Phe79 is the residue to notice first on this target. It is an aromatic ring on a helix, with Arg72, Arg75 and Arg83 around it, so a greasy patch sits among positive charges. Beside it lie the strand residues Leu87, Gly89 and Asp90, and a loop running from Arg15 to Ala20. What should a binder place against such a surface?

The target is a Peptidase M23 protein from Sulfurifustis variabilis, perhaps only one domain of it. Everything here about shape or binding is computed from predicted structures, not measured at the bench.

Target sequence: MTDSAGPRTTAASVRGAVRAFVIPTAAGAWYALSAGARDPRRAVLRHLLRDGARRAPSVEELCAWTGRADSREARVVLFQMQRAGWLIGDVAPLPERNEPPGDRLPALLEALSDRRQALLVDESGLCVAAAGMDEATAQRVAGLAQVLHGLCRTLVSEDEKAVGVFQLTMGAEPSPGWTLCALDVGCSRLLLGTCGNVYRESDAIVELAALLLRRYE

The binder is a 94-residue minibinder made mostly of helices.

Starting binder: MIEYKSFQDLLADLMFAMSTSPEFYEEGWKIYEKGEKAKTKEEKLKVLEEAKEILRIMKELLIKKKPENKKLIEEFHDNTMELIENEMKKIKEE

Structure prediction before any mutation:
């Protein structure tokens, strides 16, 4: 179709209005962060997450993002993602957030844990953000998460980056376990730790993915 | 003036238009597939008539689900119908 250079015609305005806004789902965000962007589907999801609320991509964008020269092949990728439940459409754009990204991280982390305690750890073991715990606790959990992640990387299959699930019980009383999820954000891998269950269906992962991809990719 | 390079490009946009509700994901795919197989003017026009009917049903469903968006839904629907009608005119004049 046409270049993205904005024409001044009424027809251009009308065509822009007919393409739905395309919104990654929580499942799409989790898939996007589960491995690198060599997969055409992850590449498309990462672009959509970084862009935020926008209309469906043009055929030129889709070919570029998927690495497919054939427009039909590029469209099949997108349909597969719709059928997988990774994308939905909407006639209205998503609300935009005006808050700085750092202000949003603790709230998003809190929403991903059913115990409202979570943290984000970088590759060096530094706690990048935390919710529901003091700094001393966050640093201890971050250090433990880095060690466990290192051990998990030495286990078994290089074909898939396994996201380990473990529970840490501390003290004499039962305590909720922690779930560690590795997030691939381009040049970096981060660890998301949630106390208790991770709410995989929470829309917080969509906004978190967008923030992380903009910051690190 | 912006014009679709191919009938298939219009079909792809219609598939996205139908993706505003999960109830219509399969219908959008069916329209796309039928259009891919359409070879004659008559087949292409039939696909576009089916798309119009699905979009009318979708409009009613979306307004029921989100009455606060009624104006936006109507604009989306009317714009989509106009694009379909323009393509049908183009096909008839070939």
């Amino acid at each position: 179709m046409t270049d993205s250079a904005g024409p001044r015609t009424t027809a251009a305005s009308v065509r822009g209005a007919v393409r739905a806004f395309v919104i990654p789902t929580a499942a799409g965000a989790w898939y996007a962060l589960s491995a690198g962007a060599r997969d055409p589907r992850r590449a498309v999801l990462r672009h959509l997450l970084r862009d935020g609320a926008r209309r469906a991509p043009s055929v030129e964008e889709l070919c570029a993002w998927t690495g497919r020269a054939d427009s039909r092949e590029a469209r099949v990728v997108l349909f597969q993602m719709q059928r997988a439940g990774w994308l939905i459409g909407d006639v209205a754009p998503l609300p935009e957030r005006n808050e700085p990204p750092g202000d949003r991280l603790p709230a998003l982390l809190e929403a991903l844990s059913d115990r409202r305690q979570a943290l984000l750890v970088d590759e060096s073991g530094l706690c990048v953000a935390a919710a529901g715990m003091d700094e001393a606790t966050a640093q201890r959990v971050a250090g433990l998460a880095q060690v466990l992640h290192g051990l998990c990387r030495t286990l078994v299959s290089e074909d898939e980056k396994a996201v380990g699930v473990f529970q840490l019980t501390m003290g004499a009383e039962p305590s909720p376990g922690w779930t560690l999820c590795a997030l691939d954000v381009g040049c970096s891998r981060l660890l998301l730790g949630t106390c208790g269950n991770v709410y995989r269906e929470s829309d917080a992962i969509v906004e978190l993915a967008a923030l992380l991809l903009r910051r690190y990719e | 003036m912006i014009e679709y390079k191919s009938f298939q490009d219009l079909l792809a946009d219609l598939m996205f238009a139908m993706s505003t509700s999960p109830e219509f994901y399969e219908e959008g795919w069916k329209i796309y597939e039928k259009g891919e197989k359409a070879k004659t003017k008559e087949e292409k026009l039939k696909v576009l008539e089916e798309a119009k009917e699905i979009l009318r049903i979708m409009k009613e469903l979306l307004i029921k689900k989100k009455p606060e968006n009624k104006k936006l839904i109507e604009e989306f629907h009317d714009n989509t119908m106009e694009l379909i009608e323009n393509e049908m005119k183009k096909i008839k004049e070939e």

In the starting model, the binder's helix 1 lies over the target's helix, with Met15 on Phe79 and Asp9 paired with Arg75. On helix 2, Glu26 pairs with Arg83 and Trp29 also covers Phe79. Helix 4 brings Leu72, Phe76 and Leu83 to the target's loops. Each round tests replacements on the running best, which changes only when a round improves on it.

## Round 1: positions 15, 19 and 72

What happens with Met15Leu/Ser19Ala/Leu72Tyr, two replacements on helix 1 and one on helix 4? The new design is expected to be a stronger binder, and it becomes the running best. Leu15 stays on the target's Phe79. Ser19 had a backbone hydrogen bond to Gly89; Ala19 rests on Phe79 instead. Tyr72 keeps the old contact with Ala92 and adds Pro93. More nonpolar contact may be the reason, but the whole pose shifts and the three changes arrive together, so none can claim the gain.

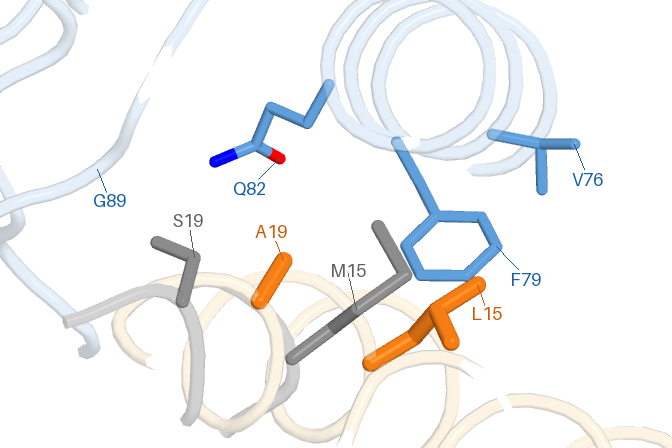
Met15Leu and Ser19Ala beside the target's Val76, Phe79, Gln82 and Gly89, with old side chains in gray, new ones in orange and target residues in blue. Only one of the repeated predictions is pictured each time, with dashes for its possible hydrogen bonds; the text goes by what most predictions agree on, which may be fewer bonds.

## Round 2: positions 15, 19 and 32

Can the same helix take branched side chains, and can helix 2 take a charge? The set is Leu15Val/Ala19Ile/Tyr32Arg. By the model, this design is far less likely to bind, and the running best stays. Before the change, Leu15 and Ala19 touch Phe79 and Tyr32 touches Val76. Afterwards the prediction settles on no reliable placement, so there are no new contacts to read. One plausible factor is that Arg32 adds positive charge near a target surface already rich in arginine, though the other two replacements could matter as much.

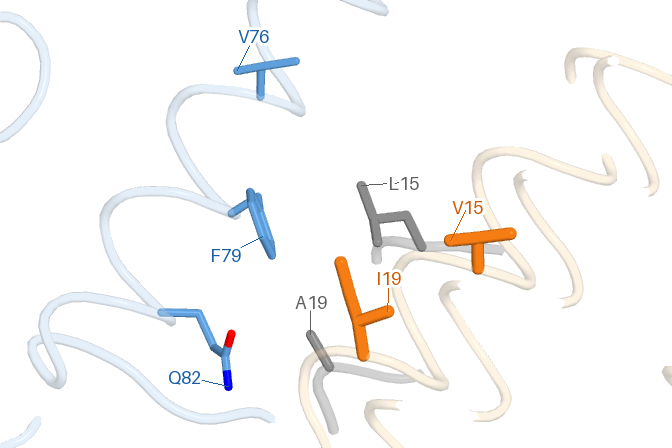
Leu15Val and Ala19Ile near the target's Val76, Phe79 and Gln82.

## Round 3: positions 20 and 26

What if a polar residue on helix 1 turns greasy while an acid on helix 2 gets shorter, as in Thr20Val/Glu26Asp? This pair is expected to enhance affinity, and both replacements are carried forward. Thr20 sat against the target's Gly89 and Val91. Val20 makes only light contact, but spreads it over Ala20, Gln82, Gly89, Asp90 and Val91 of the target. Asp26 keeps the salt bridge with Arg83. A nonpolar side chain probably suits the nonpolar part of that strand edge, yet the pair was never separated.

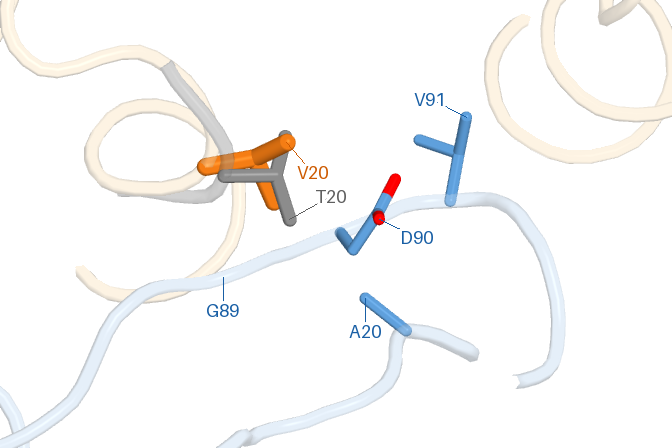
Thr20Val near the target's Ala20, Gly89, Asp90 and Val91.

## Round 4: positions 19 and 73

Would a longer side chain on helix 1 reach more of the target? Here Ala19Met comes with Ile73Gln on helix 4. The result is expected to reduce affinity by a large margin, so the running best is kept. The contacts alone would not warn us: Met19 touches Leu78, Phe79 and Gln82, more than Ala19 did, and Gln73 sits on Val91, which Ile73 only grazed. Ala19's backbone bond moves from Gln82 to Gly89. Perhaps the extra bulk at 19 forces an adjustment, or perhaps polar Gln73 suits Val91 poorly; the round cannot say which.

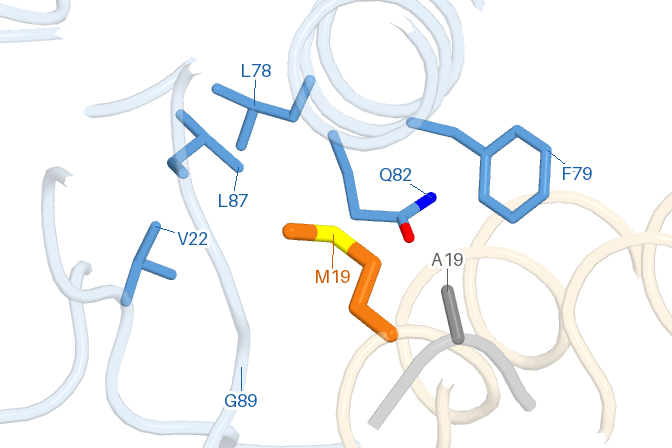
Ala19Met near the target's Val22, Leu78, Phe79, Gln82, Leu87 and Gly89.

## Round 5: position 16

Is an aromatic ring the best choice at position 16 of helix 1? The test is Phe16Leu, alone. The smaller side chain is expected to make a stronger binder, and Leu16 joins the running best. Phe16 reached a wide group of target residues: Val18, Ala20, Val22, Ala56, Leu78 and Gln82. Leu16 touches just Arg75, Leu78 and Phe79. Fewer partners, better prediction: a smaller greasy residue may simply fit more easily here. Because nothing else changed, this gain does belong to position 16.

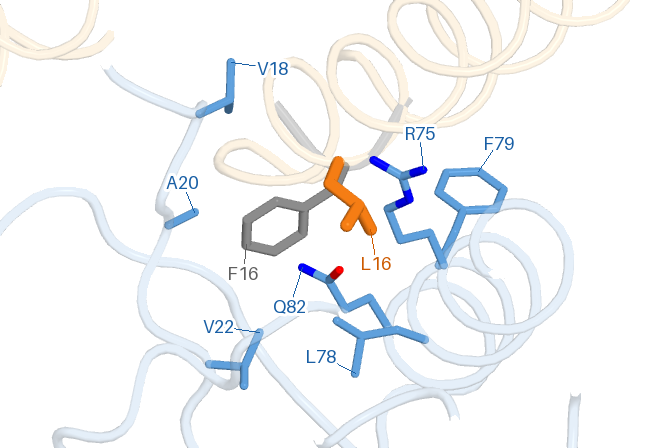
Phe16Leu near the target's Val18, Ala20, Val22, Arg75, Leu78, Phe79 and Gln82.

## Round 6: position 9

Does an acid facing arginine gain from a longer arm? Asp9Glu asks this at the start of helix 1. By the model it is neither more nor less likely to bind, so Asp9 remains. Glu9 holds the salt bridge with Arg75 and adds a hydrogen bond to Ser71. The likely reason for the tie is that the negative charge, which both residues carry, is the feature that counts.

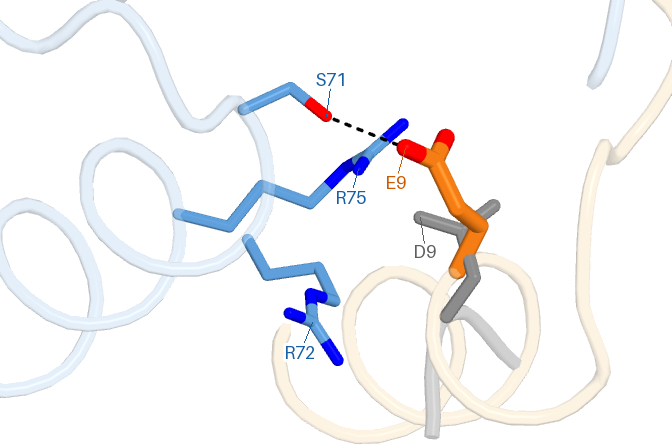
Asp9Glu near the target's Ser71, Arg72 and Arg75.

## Round 7: position 2

How much does the loop before helix 1 care about the size of its greasy residue? With Ile2Val, predicted affinity is essentially unchanged, and the running best keeps Ile2. Ile2 leans on the target's Arg15; Val2 does the same and also meets Gly16. The two side chains are both branched and nonpolar, differing by one carbon, which fits so quiet a result.

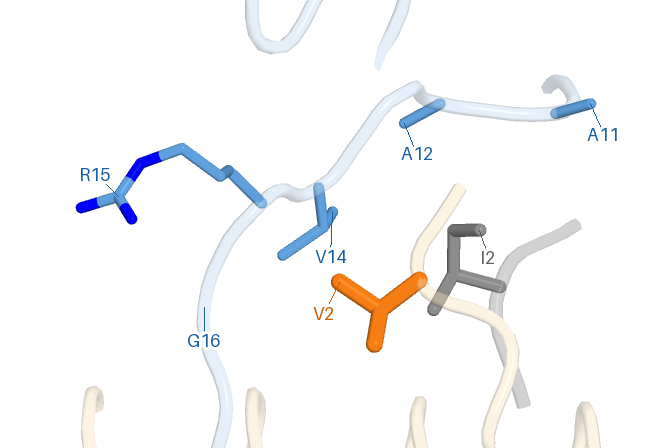
Ile2Val near the target's Ala11, Ala12, Val14, Arg15 and Gly16.

## Round 8: position 57

What does a new charge do when it sits away from the interface? Ile57Lys, on helix 3, is expected to bind about as well as before, and it is not adopted. Neither Ile57 nor Lys57 has a lasting contact with the target. Small differences do appear elsewhere: Asp9 gains a backbone hydrogen bond to Arg75, while Thr80 loses its touch on Val18. With no contact at position 57, there is little for the target to notice.

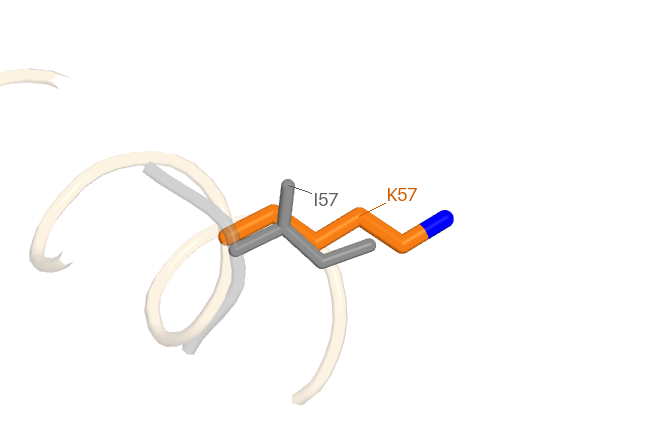
Ile57Lys on helix 3, with no target residue close enough to be drawn.

## Round 9: position 3

And if a negative charge is removed from the first loop? Glu3Thr leaves the expected binding strength level, and the running best stands. Glu3 has no steady partner on the target, and neither does Thr3. The same small changes at Asp9 and Thr80 turn up again, so they look like background variation between models and not an effect of any one replacement.

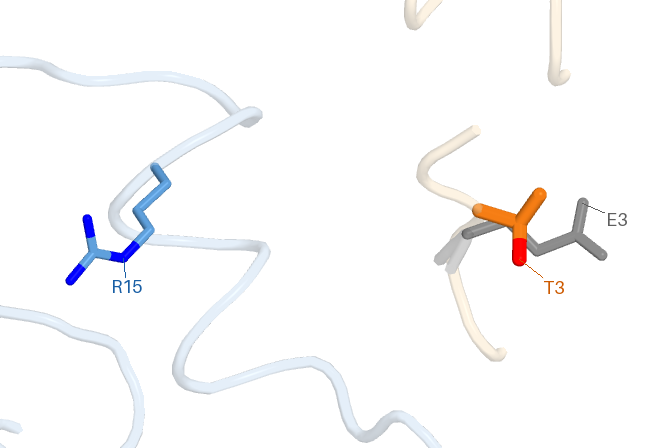
Glu3Thr, with the target's Arg15 nearby.

## Round 10: positions 2, 16 and 73

Could a ring that carries a hydroxyl do well at position 16? Leu16Tyr is tried with Ile2Met and Ile73Leu. The trio is expected to be a weaker binder, and it is set aside. Tyr16 moves to Val18, Ala20, Val22 and Leu78 and hydrogen-bonds to the backbone of the target's Ala20, but the contacts with Arg75 and Phe79 go. Met2 trades Arg15 for Gly16, while Leu73 stays on Val91. A large ring at 16 may again be the poorer fit, as Phe16 was, though two other changes share the blame.

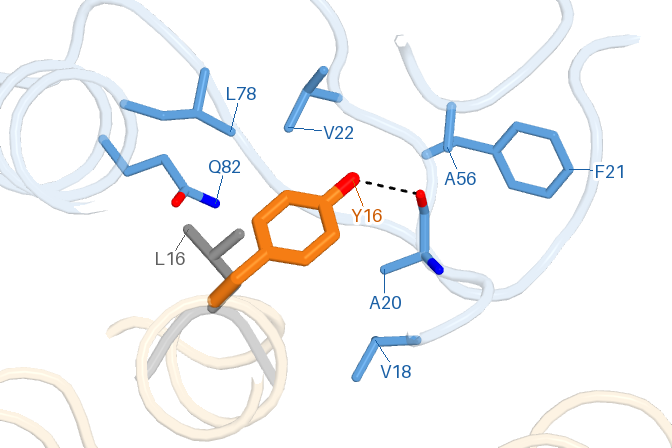
Leu16Tyr near the target's Val18, Ala20, Phe21, Val22, Ala56, Leu78 and Gln82.

## Round 11: positions 3, 32 and 83

Do three modest replacements add up to something? The set is Glu3Arg/Tyr32Phe/Leu83Ile. Together they are expected to leave affinity where it was, and none is kept. Arg3 finds no steady partner, as with Glu3. Phe32 rests on Val76 just as Tyr32 did, and Ile83 holds the same Gly16, Ala17 and Val18. The hydroxyl of Tyr32 makes no listed contact with the target, so its loss would be expected to cost little.

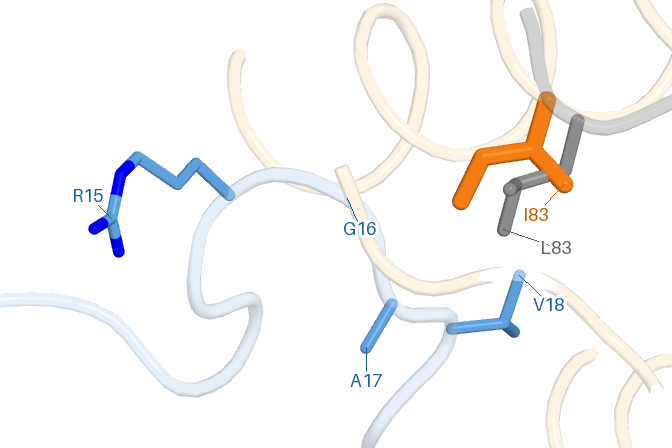
Leu83Ile near the target's Arg15, Gly16, Ala17 and Val18.

## Round 12: positions 9 and 73

What if the longer acid returns, this time with a trimmed residue on helix 4, as Asp9Glu/Ile73Val? Again the design is about as likely to bind, by the model, and the running best holds. Glu9 now hydrogen-bonds to Ser71 and lies against Arg72, with no salt bridge to Arg75 listed. Val73 only brushes Val91. The contacts thin out a little without a matching drop in the prediction, and nothing in them explains why.

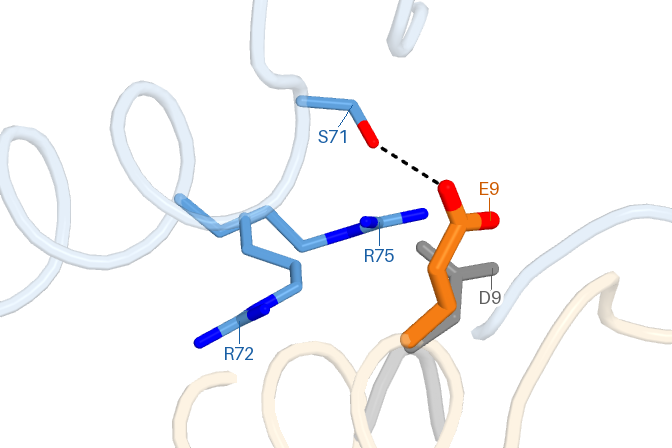
Asp9Glu, in the paired design, near the target's Ser71, Arg72 and Arg75.

## Round 13: positions 4, 25 and 32

How much rests on the tyrosines? Tyr4Leu/Tyr25Thr/Tyr32Phe changes three at once. This version is expected to reduce affinity, and the running best is unchanged. Tyr25 covered Phe79, Gln82 and Arg83 and hydrogen-bonded to the backbone of Gln82; Thr25 touches only Phe79. Tyr4 had a faint contact with Ala17 and Val18, and Leu4 has none. Phe32 keeps Val76. The small Thr25 gives up the most contact, so it is the likeliest source of the loss, but that remains an inference.

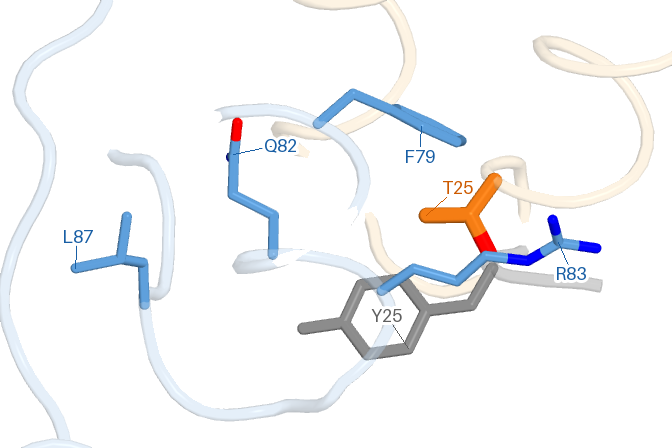
Tyr25Thr near the target's Phe79, Gln82, Arg83 and Leu87.

## Round 14: positions 2 and 73

Can two isoleucines both be trimmed, as Ile2Val/Ile73Val? The prediction is for no real change in binding, and the isoleucines stay. This time Val2 loses its steady contact with Arg15, and Val73 only skims Val91. Each is a small nonpolar contact at the edge of the interface, which may be why thinning both costs nothing visible.

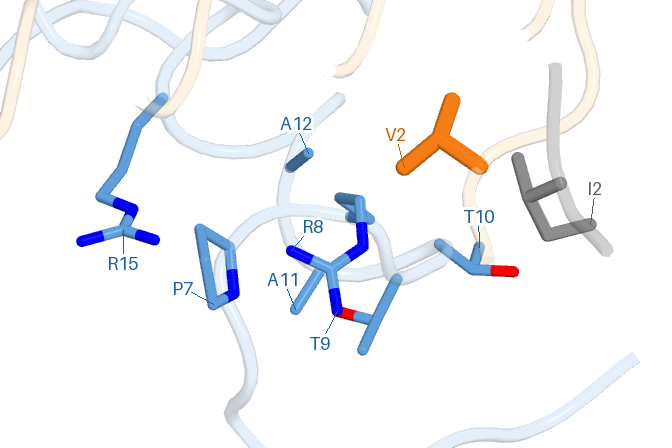
Ile2Val, in the paired design, near the target's Pro7, Arg8, Thr9, Thr10, Ala11, Ala12 and Arg15.

## Round 15: positions 13 and 76

What follows when an acid becomes aromatic and an aromatic becomes polar? That is Asp13Tyr/Phe76Asn. The pair is expected to be a much weaker binder, and the running best stays. Asp13 had a salt bridge with Arg75; Tyr13 turns to Arg19 with a hydrogen bond. Phe76 covered Val18, Ala20 and Val91 of the target, whereas Asn76 only hydrogen-bonds to Arg19. Asp9 loses its salt bridge with Arg75 too. Losing both charge pairing and greasy cover is a reasonable explanation, with the share of each unknown.

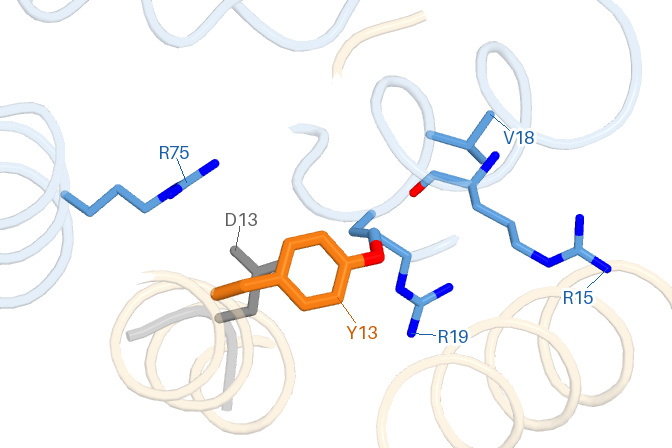
Asp13Tyr near the target's Arg15, Val18, Arg19 and Arg75.

## Round 16: positions 4, 19 and 72

Does position 19 accept leucine, if tyrosines 4 and 72 become phenylalanine? For Tyr4Phe/Ala19Leu/Tyr72Phe, the model expects far weaker binding, and nothing is carried forward. Leu19 gathers Leu78, Gln82 and Leu87 but leaves Phe79, and its backbone bond shifts to Gly89. Phe72 retains all of Tyr72's partners, while Phe4 loses a faint contact. The pose moves and Asp9 drops its salt bridge with Arg75. Bulk at 19 is a fair suspect, not a proven one.

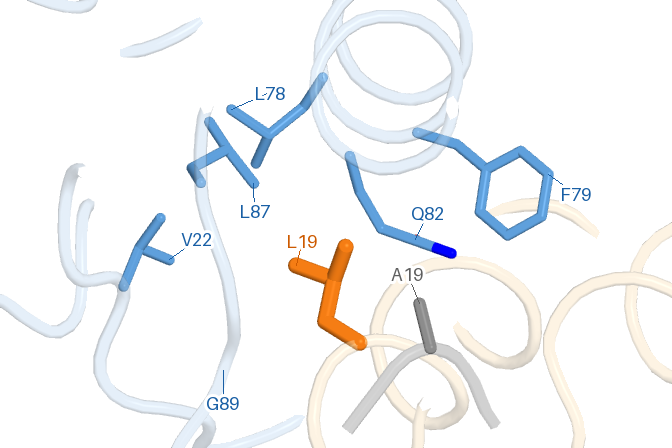
Ala19Leu near the target's Val22, Leu78, Phe79, Gln82, Leu87 and Gly89.

## Round 17: position 83

What does Leu83Ile do by itself, near the end of helix 4? Its expected affinity matches that of the running best, which keeps Leu83. Ile83 sits on the same Gly16, Ala17 and Val18. The two side chains have the same atoms in a different branching pattern, so similar greasy cover is the simple reading.

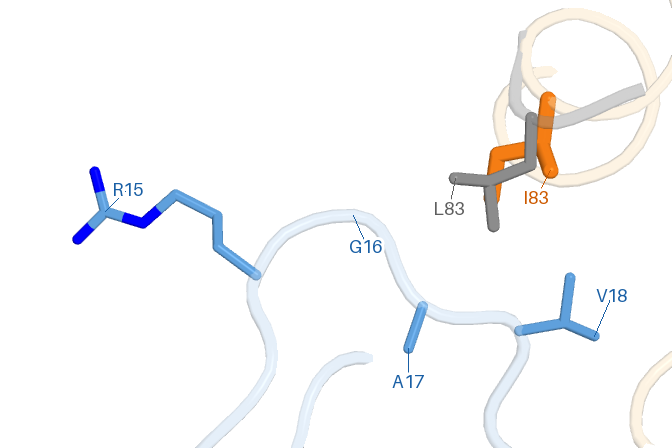
Leu83Ile, as a lone replacement, near the target's Arg15, Gly16, Ala17 and Val18.

## Round 18: position 76

Finally, does a hydroxyl on the helix 4 ring help, as Phe76Tyr? It is expected to bind no better and no worse, so Phe76 stays. Tyr76 keeps Val18, Ala20 and Val91 and adds a hydrogen bond to the backbone of the target's Val18. The ring, common to both, probably supplies most of what this spot needs.

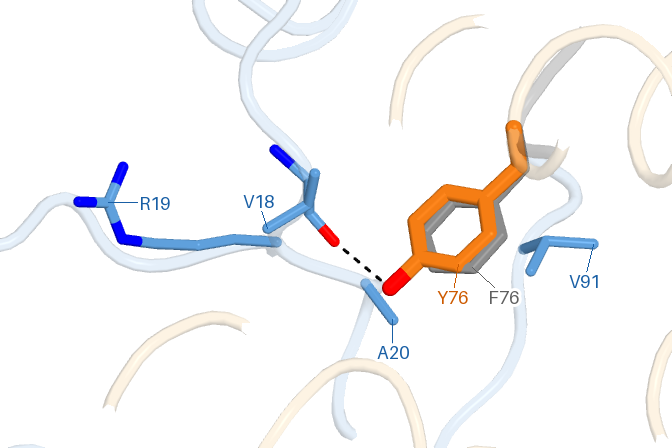
Phe76Tyr near the target's Val18, Arg19, Ala20 and Val91.

## What this target wants

The overall best is the design from round 5, which carries Met15Leu, Phe16Leu, Ser19Ala, Thr20Val, Glu26Asp and Leu72Tyr. It is expected to be a far stronger binder than the starting design.

Final binder: MIEYKSFQDLLADLLLAMAVSPEFYDEGWKIYEKGEKAKTKEEKLKVLEEAKEILRIMKELLIKKKPENKKYIEEFHDNTMELIENEMKKIKEE

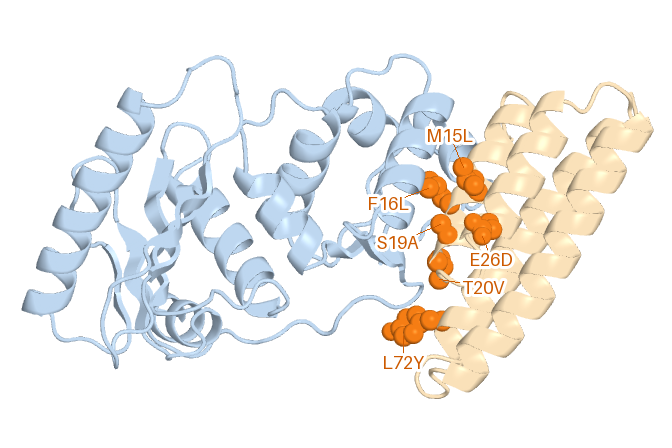
The whole final complex, with the target in pale blue, the binder in pale orange and the side chains that differ from the start as orange spheres.

The predictions favor a binder that covers Phe79 with nonpolar side chains and answers the arginines with acids. On helix 1, leucine at 16 is the clearest lesson, since it beat phenylalanine in a test of its own. Leu15 and Ala19 also serve the Phe79 patch, and every larger residue tried at 19 came with a sharp predicted loss, though always in company. Val20 belongs to an improving pair.

For charge, position 9 accepts either acid opposite Arg75. Asp13 and Asp26 face Arg75 and Arg83, and replacing Asp13 with tyrosine was part of a large predicted loss. On helix 2, Tyr25 seems worth keeping, and position 32 tolerates either aromatic ring, while arginine there appeared in a failed set.

On helix 4, position 76 wants an aromatic ring, with or without a hydroxyl, and position 83 a branched greasy residue. Position 73 tolerates valine in place of isoleucine; glutamine there came with a large predicted loss, again not alone. What the predictions advise against is bulk at 16 and probably at 19, added positive charge near the arginines, and the belief that more contacts always mean better binding.